# Designing a minibinder for a ClpX-type ZB domain-containing protein

The target is the ClpX-type ZB domain-containing protein of Botrimarina mediterranea.

Target sequence: MAKPDPEDGRWNFAPDDLGGLIFRFSRYFRPKIGPYRPASWDHDHCECCWKKIMEEGGDAESGWVTQLHDEDRWICGECFTDFREALDWRIEATKGH

Starting binder sequence: GVSREEVIKLGRKILNLQQWILKKKIIPEKVEEAKKVLEEEIKKFEKKIEEMPEEEVSKNYKILIDELVDEYLEKLKEKGVLQ

A model of the two together, with the target as the first chain:
Amino acid sequence: MAKPDPEDGRWNFAPDDLGGLIFRFSRYFRPKIGPYRPASWDHDHCECCWKKIMEEGGDAESGWVTQLHDEDRWICGECFTDFREALDWRIEATKGH
Amino acid sequence: GVSREEVIKLGRKILNLQQWILKKKIIPEKVEEAKKVLEEEIKKFEKKIEEMPEEEVSKNYKILIDELVDEYLEKLKEKGVLQ
Repeated sequence: MAKPDPEDGRWNFAPDDLGGLIFRFSRYFRPKIGPYRPASWDHDHCECCWKKIMEEGGDAESGWVTQLHDEDRWICGECFTDFREALDWRIEATKGH
Repeated sequence: GVSREEVIKLGRKILNLQQWILKKKIIPEKVEEAKKVLEEEIKKFEKKIEEMPEEEVSKNYKILIDELVDEYLEKLKEKGVLQ
């Protein structure tokens, strides 16, 4: 219902290729998926505000993560709340009927 | 893989986002100076990326952008444009 102000600079940066995907809330781990992640890669970023997400000492230690083309895509808690409805980011159903 | 062009666009977008985030901390009389810093850092980044092998850019672009943001923030401090 509420969404960020149209003037919010994150609108020009937020990803448009994650719609319909299922996100889960997770602590950050340095997973190795695919051959293109160097061993020294110790953090990732929120794709809306570029906040650092890392195991310790970052701007956040957890966030919402989904996978696209065998790569993890991270969104921080604040940006997930702000943009999820507008960009159709979904949460896994935790309980069925 | 990510192309040079995609990395340059991403870096440009990220620095514009950083300046938007910092807008309330920029001294009002120094807004144009902050804009010049932004433009200069983007140009330096574009040249740096254009001169790198594309494989190296694709493998390291997140680190390269981390360095871009750090340098931009450092330049803002050096120029005395932040409150």

Every structure and every effect on binding described here comes from computation, not from experiment.

## Mutant 1

Suppose Leu73Ile is introduced into the starting binder. What happens to binding?

Predicted binding stays put. Neither leucine nor isoleucine at this helix 3 position keeps a steady contact with the target, so the starting design remains the parent.

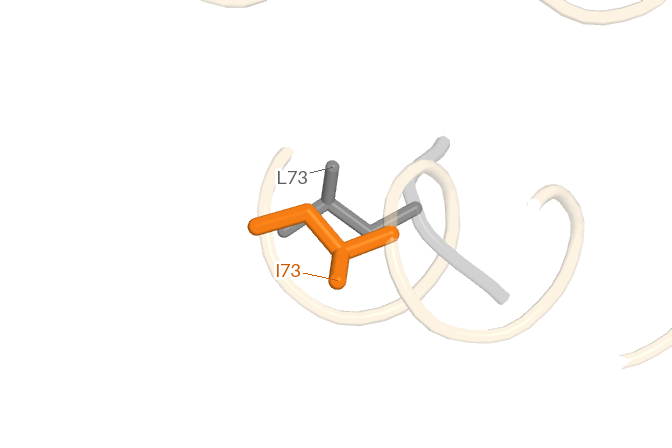
Leu73Ile, with the old side chain gray and the new one orange; target residues, blue in these close-ups, are too distant to appear here. Only one of the repeated predictions is pictured each time, with dashes for its possible hydrogen bonds; the description keeps to bonds found in a majority of the models.

## Mutant 2

What does Lys13Met do to binding?

Nothing notable is predicted, and the parent stands. On helix 1, methionine lies against target Phe13 just as lysine did. The contact probably needs only the nonpolar stretch that both side chains offer.

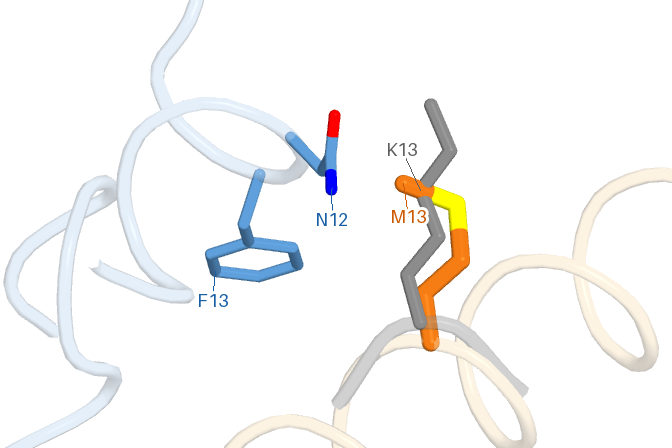
Lys13Met beside target Asn12 and Phe13.

## Mutant 3

What is the consequence of Leu10His + Trp20Asp + Asn60Gln for binding?

Predicted binding is essentially unaltered, and the parent is kept. On helix 1, His10 only grazes target Phe13, where leucine packed. Trp20 lay against target Asp8 and Gly9 and hydrogen-bonded to the Glu7 backbone, whereas the small Asp20 just brushes Gly9. Position 60 has no lasting contact either way.

The binder shifts, however, bringing its Lys13 against target Asn12 and its Lys59 against target Tyr36. These gains may offset the losses.

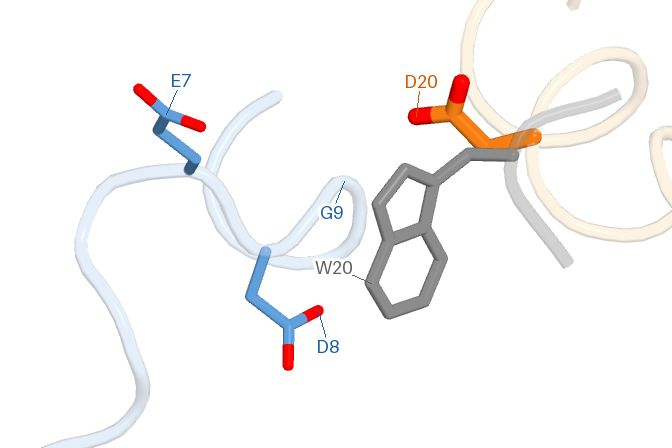
Trp20Asp beside target Glu7, Asp8 and Gly9.

## Mutant 4

If Ile14Leu is introduced, what happens to binding?

Predicted binding increases, and this mutant becomes the parent. Both residues pack from helix 1 against target Phe13 and Trp50, so the gain involves no new partner. Leucine branches farther from the backbone than isoleucine, which may fit these aromatic rings better and generally suits a helix.

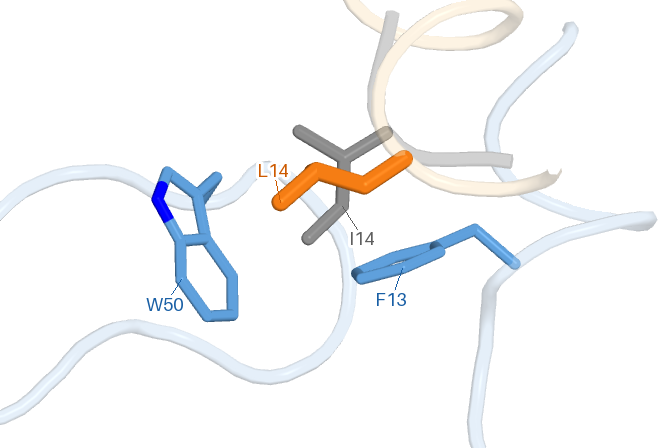
Ile14Leu with target Phe13 and Trp50.

## Mutant 5

What does Leu10Ala + Asp66Asn + Val69Ala do to binding?

It greatly weakens predicted binding, and the parent stays. In the parent, Leu10 rests on target Phe13, while on helix 3 Asp66 hydrogen-bonds to target His43 and His45, and Val69 meets target Trp50. The mutant cannot be placed reliably on the target. The alanines remove nonpolar surface and asparagine removes a charge, but their effects cannot be separated.

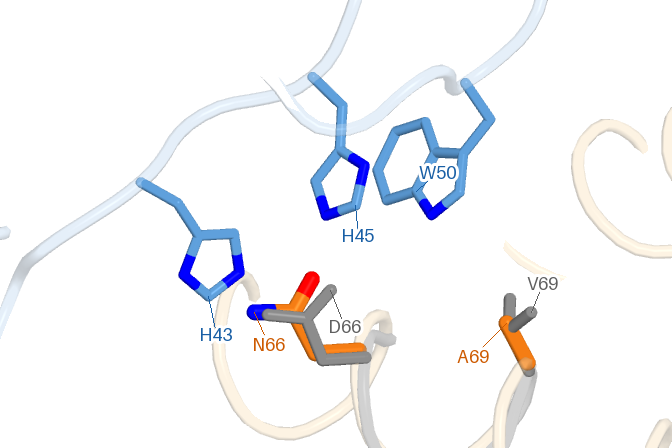
Asp66Asn and Val69Ala laid onto the parent's pose, with target His43, His45 and Trp50.

## Mutant 6

How does Ile21Leu + Lys23Arg + Glu78Lys affect binding?

Binding is predicted to be enhanced, and all three substitutions pass into the new parent. The contacts do not explain why. Position 21 on helix 1 only skims target Cys49 before and after, while positions 23 (helix 1) and 78 (helix 3) make no stable contact. No single substitution can take the credit.

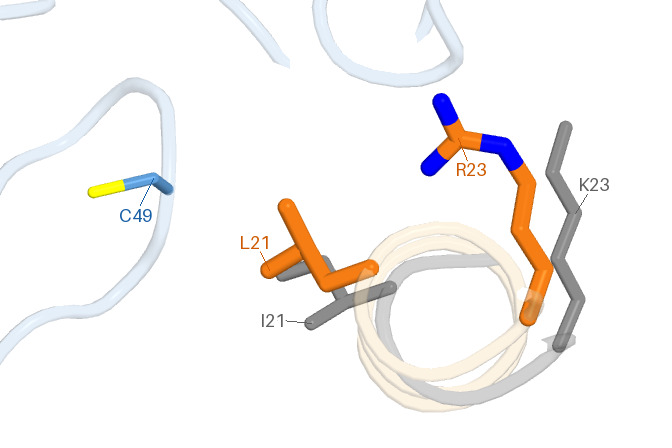
Ile21Leu and Lys23Arg, with target Cys49.

## Mutant 7

Suppose Leu17Ile is introduced. What happens to binding?

Predicted binding decreases sharply, so the parent is retained. From helix 1, Leu17 packs against target Arg10, Phe13 and Cys49; with isoleucine, no dependable binding pose emerges. The two residues have the same size and similar hydrophobicity, which suggests that this site selects for shape.

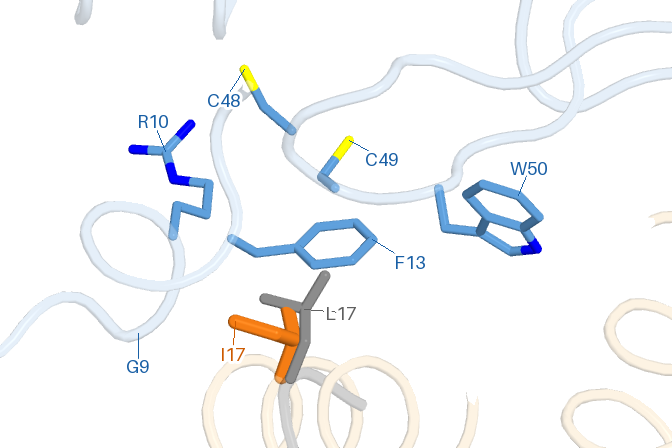
Leu17Ile amid target Gly9, Arg10, Phe13, Cys48, Cys49 and Trp50.

## Mutant 8

What does Val69Gln do to binding?

Modelled binding holds steady, and the parent is unchanged. Valine packs against target Trp50, whereas the polar glutamine makes only glancing contact. Elsewhere, binder Leu17 gains packing on target Gly9, binder Lys62 forms a salt bridge with target Asp44, and binder Asp66 hydrogen-bonds to Trp50. These may compensate, so close packing at position 69 appears dispensable.

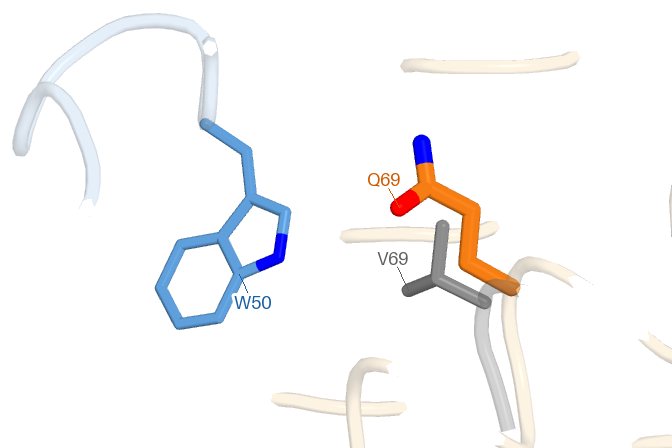
Val69Gln beside target Trp50.

## Mutant 9

What follows for binding from Leu14Tyr + Leu17Asp + Val69Ile?

Predicted binding is greatly reduced, with no credible pose, and the parent stands. Tyrosine adds bulk where Leu14 met target Phe13 and Trp50. Aspartate puts a charge where Leu17 met target Arg10, Phe13 and Cys49, and isoleucine enlarges Val69 beside Trp50. Mutant 7 makes position 17 a likely culprit, although the others may contribute.

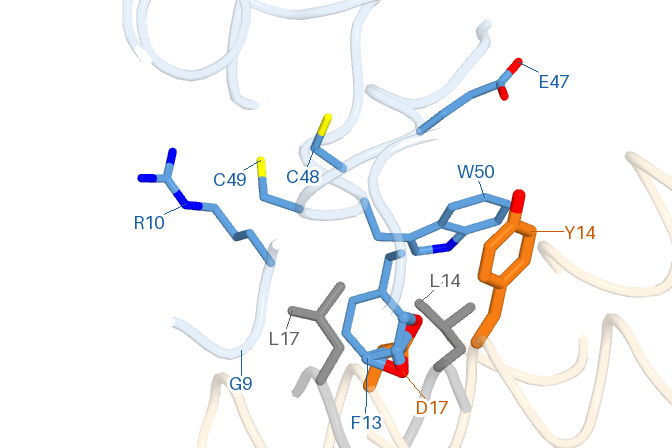
Leu17Asp and Leu14Tyr, with target residues including Arg10, Phe13, Cys49 and Trp50.

## Mutant 10

If Ile65Leu is introduced, what happens to binding?

Predicted binding increases greatly, making this mutant the parent. The helix 3 residue packs against target Trp50 in either form, and binder Lys62 gains a salt bridge to target Asp44. Mutant 8 gained that bridge without improving, so it is probably not the whole explanation. Leucine may sit better against the indole ring and help seat the helix.

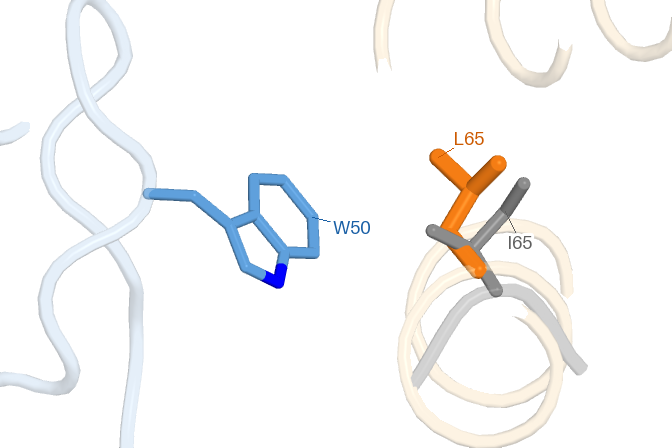
Ile65Leu against target Trp50.

## Mutant 11

What does Leu14Met + Lys59Met + Val69Glu do to binding?

It severely weakens predicted binding, and the parent is kept. Met14 preserves leucine's contacts with target Phe13 and Trp50. On helix 3, Met59 brushes target Tyr36, as lysine did, and also Pro38. Glu69 loses most of valine's contact with Trp50. Binder Lys13 gains packing on Phe13, but binder Lys62 loses its salt bridge to target Glu71.

Removing a positive charge and adding a negative one may be unfavorable near the target's acidic residues. Methionine may also fit position 14 less well.

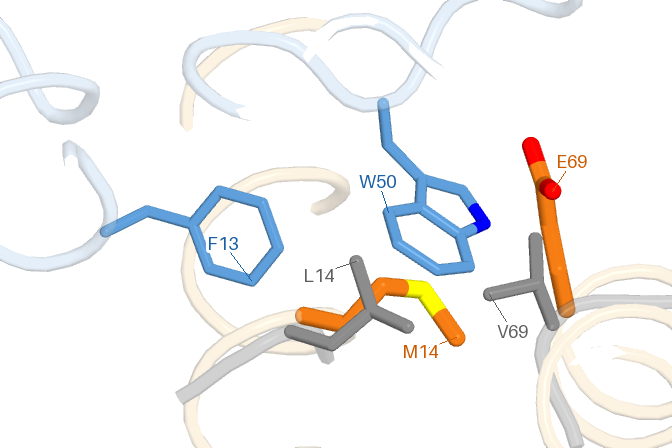
Leu14Met and Val69Glu, with target Phe13 and Trp50.

## Mutant 12

What is the consequence of Leu17Val for binding?

Predicted binding is much reduced, so the parent stays. The shorter valine still meets target Arg10 and Phe13 but no longer packs against Cys49. Binder Leu21 now packs there and binder Gln18 hydrogen-bonds to the Cys49 backbone, while the salt bridge from binder Lys62 to target Asp44 is lost. Valine and isoleucine both branch next to the backbone, so this site seems to need leucine's more distant branch.

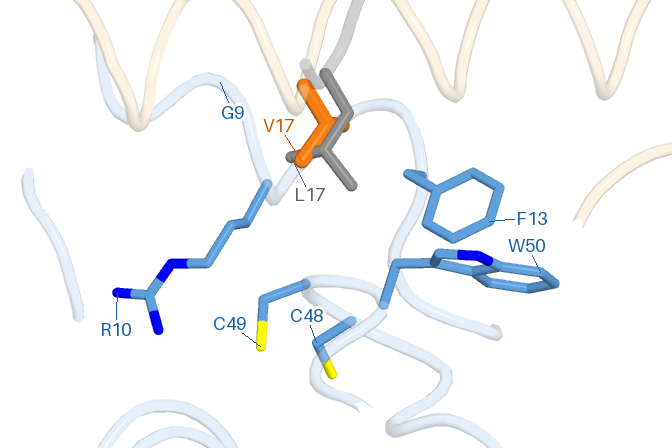
Leu17Val amid target Gly9, Arg10, Phe13, Cys48, Cys49 and Trp50.

## Mutant 13

Suppose Leu10Glu + Lys13Leu + Asp66Asn is introduced. What happens to binding?

Predicted binding decreases, and the parent is retained. The contacts hardly explain it. Glu10 still lies against target Phe13, Leu13 grazes target Asn12 and Phe13 as lysine did, and Asn66 keeps the hydrogen bonds to target His43 and His45. Binder Lys59 even gains packing on target Tyr36. The cost may come from a charge beside Phe13, or from weaker bonds to the histidines once position 66 is neutral.

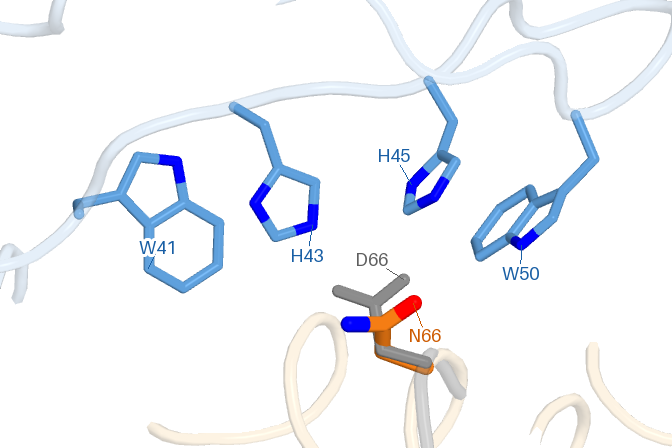
Asp66Asn with target Trp41, His43, His45 and Trp50.

## Mutant 14

What does Leu14Ile do to binding?

It greatly weakens predicted binding, and Leu14 stays in the parent. Isoleucine still packs against target Phe13 and Trp50. This reversal of mutant 4 confirms the preference for leucine and suggests that fit matters even when the partners are identical.

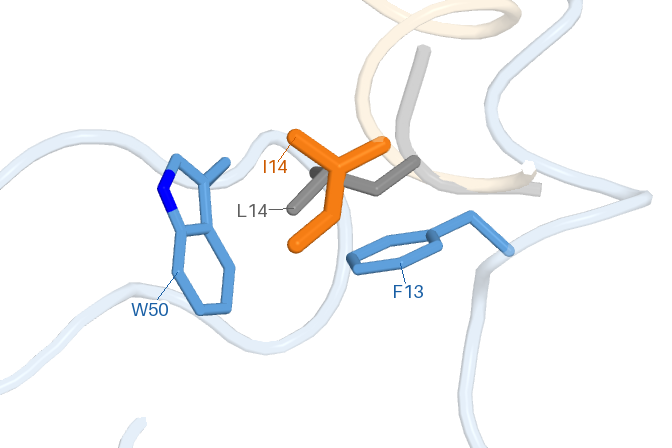
Leu14Ile with target Phe13 and Trp50.

## Mutant 15

How does Leu17Val + Leu21Ile + Ile63Val affect binding?

Predicted binding is greatly reduced, and the parent stands. Val17 again keeps target Arg10 and Phe13 but loses Cys49. Ile21 packs against Cys49, which leucine only skimmed, and binder Gln18 hydrogen-bonds to its backbone. On helix 3, position 63 trades target Trp41 for Pro38. Leu17Val alone caused a large loss, and its companions evidently do not repair it.

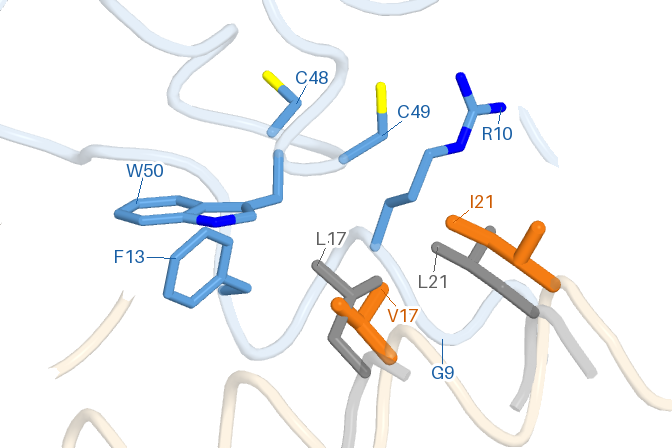
Leu17Val and Leu21Ile, with target residues including Arg10, Phe13 and Cys49.

## Mutant 16

If Leu10Ile + Ile63Leu + Val69Leu is introduced, what happens to binding?

Predicted binding decreases, so the parent is kept. Packing fades to light contact between Ile10 and target Phe13, and between Leu69 and target Trp50, while Leu63 loses target Trp41. Binder Lys13 gains packing on Phe13 and binder Asp66 a hydrogen bond to Trp50, apparently too little to compensate. The shares of the loss are unknown, but leucine does not pack better everywhere.

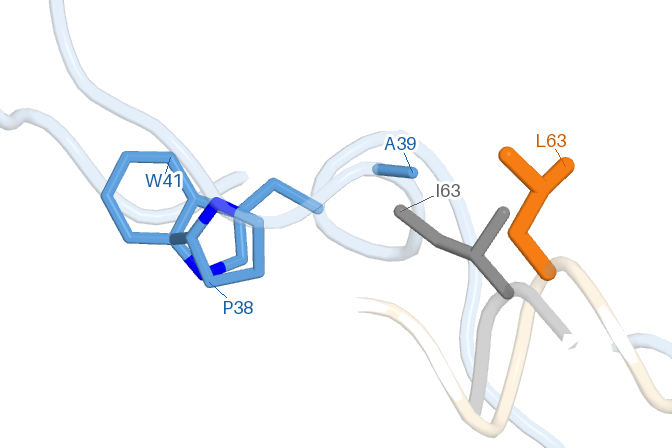
Ile63Leu near target Pro38, Ala39 and Trp41.

## Mutant 17

What does Gln18Leu + Lys62Tyr + Asp66Gln do to binding?

It weakens predicted binding, and the parent remains. On helix 1, Leu18 loses glutamine's light contact with target Cys49 and Trp50. Tyr62 still packs against target Trp41 but cannot form lysine's salt bridges to target Asp44 and Glu71. Gln66 hydrogen-bonds to target His45 but loses His43. Binder Lys59 gains packing on target Tyr36. The lost polar pairings plausibly explain the decline, though none is tested alone.

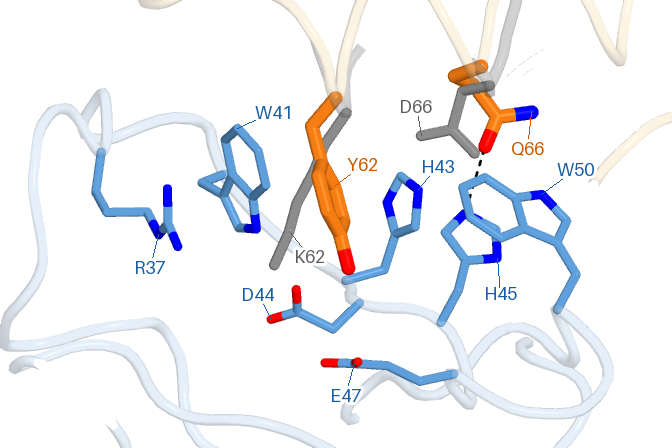
Lys62Tyr and Asp66Gln, with target residues including Trp41, His43, Asp44 and His45.

## What this target wants from a binder

The best design is mutant 10, which carries Ile14Leu + Ile21Leu + Lys23Arg + Ile65Leu + Glu78Lys. Its interface is modelled with confidence, and it is predicted to bind far better than the starting design.

Final binder sequence: GVSREEVIKLGRKLLNLQQWLLRKKIIPEKVEEAKKVLEEEIKKFEKKIEEMPEEEVSKNYKILLDELVDEYLEKLKKKGVLQ

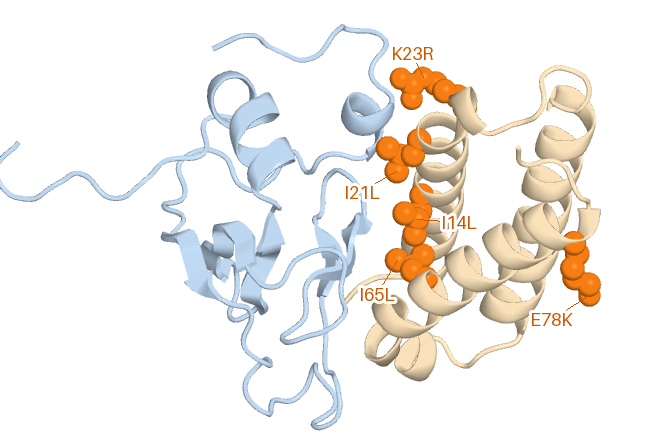
The final complex, with the target pale blue, the binder pale orange and side chains that differ from the start as orange spheres.

Above all, the predictions favor leucine at binder positions 14, 17 and 65, covering target Phe13, Trp50, Cys49 and Arg10. Isoleucine is disfavored at all three, as is valine at 17, each shown by a single substitution.

On helix 3, they also favor Lys62, which packs on target Trp41 and pairs with target Asp44 and Glu71; Asp66, which hydrogen-bonds to target His43 and His45; and Ile63, which also meets Trp41. This evidence is less direct, because these residues change only in combinations.

Binder Leu10, Trp20 and Val69 complete the interface against target Phe13, Asp8 and Gly9, and Trp50, respectively. Each can be replaced in at least one mutant without predicted loss, as can Lys13 and Leu73. Even so, every mutant with alanine or glutamate at 10 or 69 fares worse, though always alongside other substitutions. Overall, the predictions favor keeping the charged pairings and matching nonpolar side chains to the target by shape, and they warn against treating leucine, isoleucine and valine as interchangeable.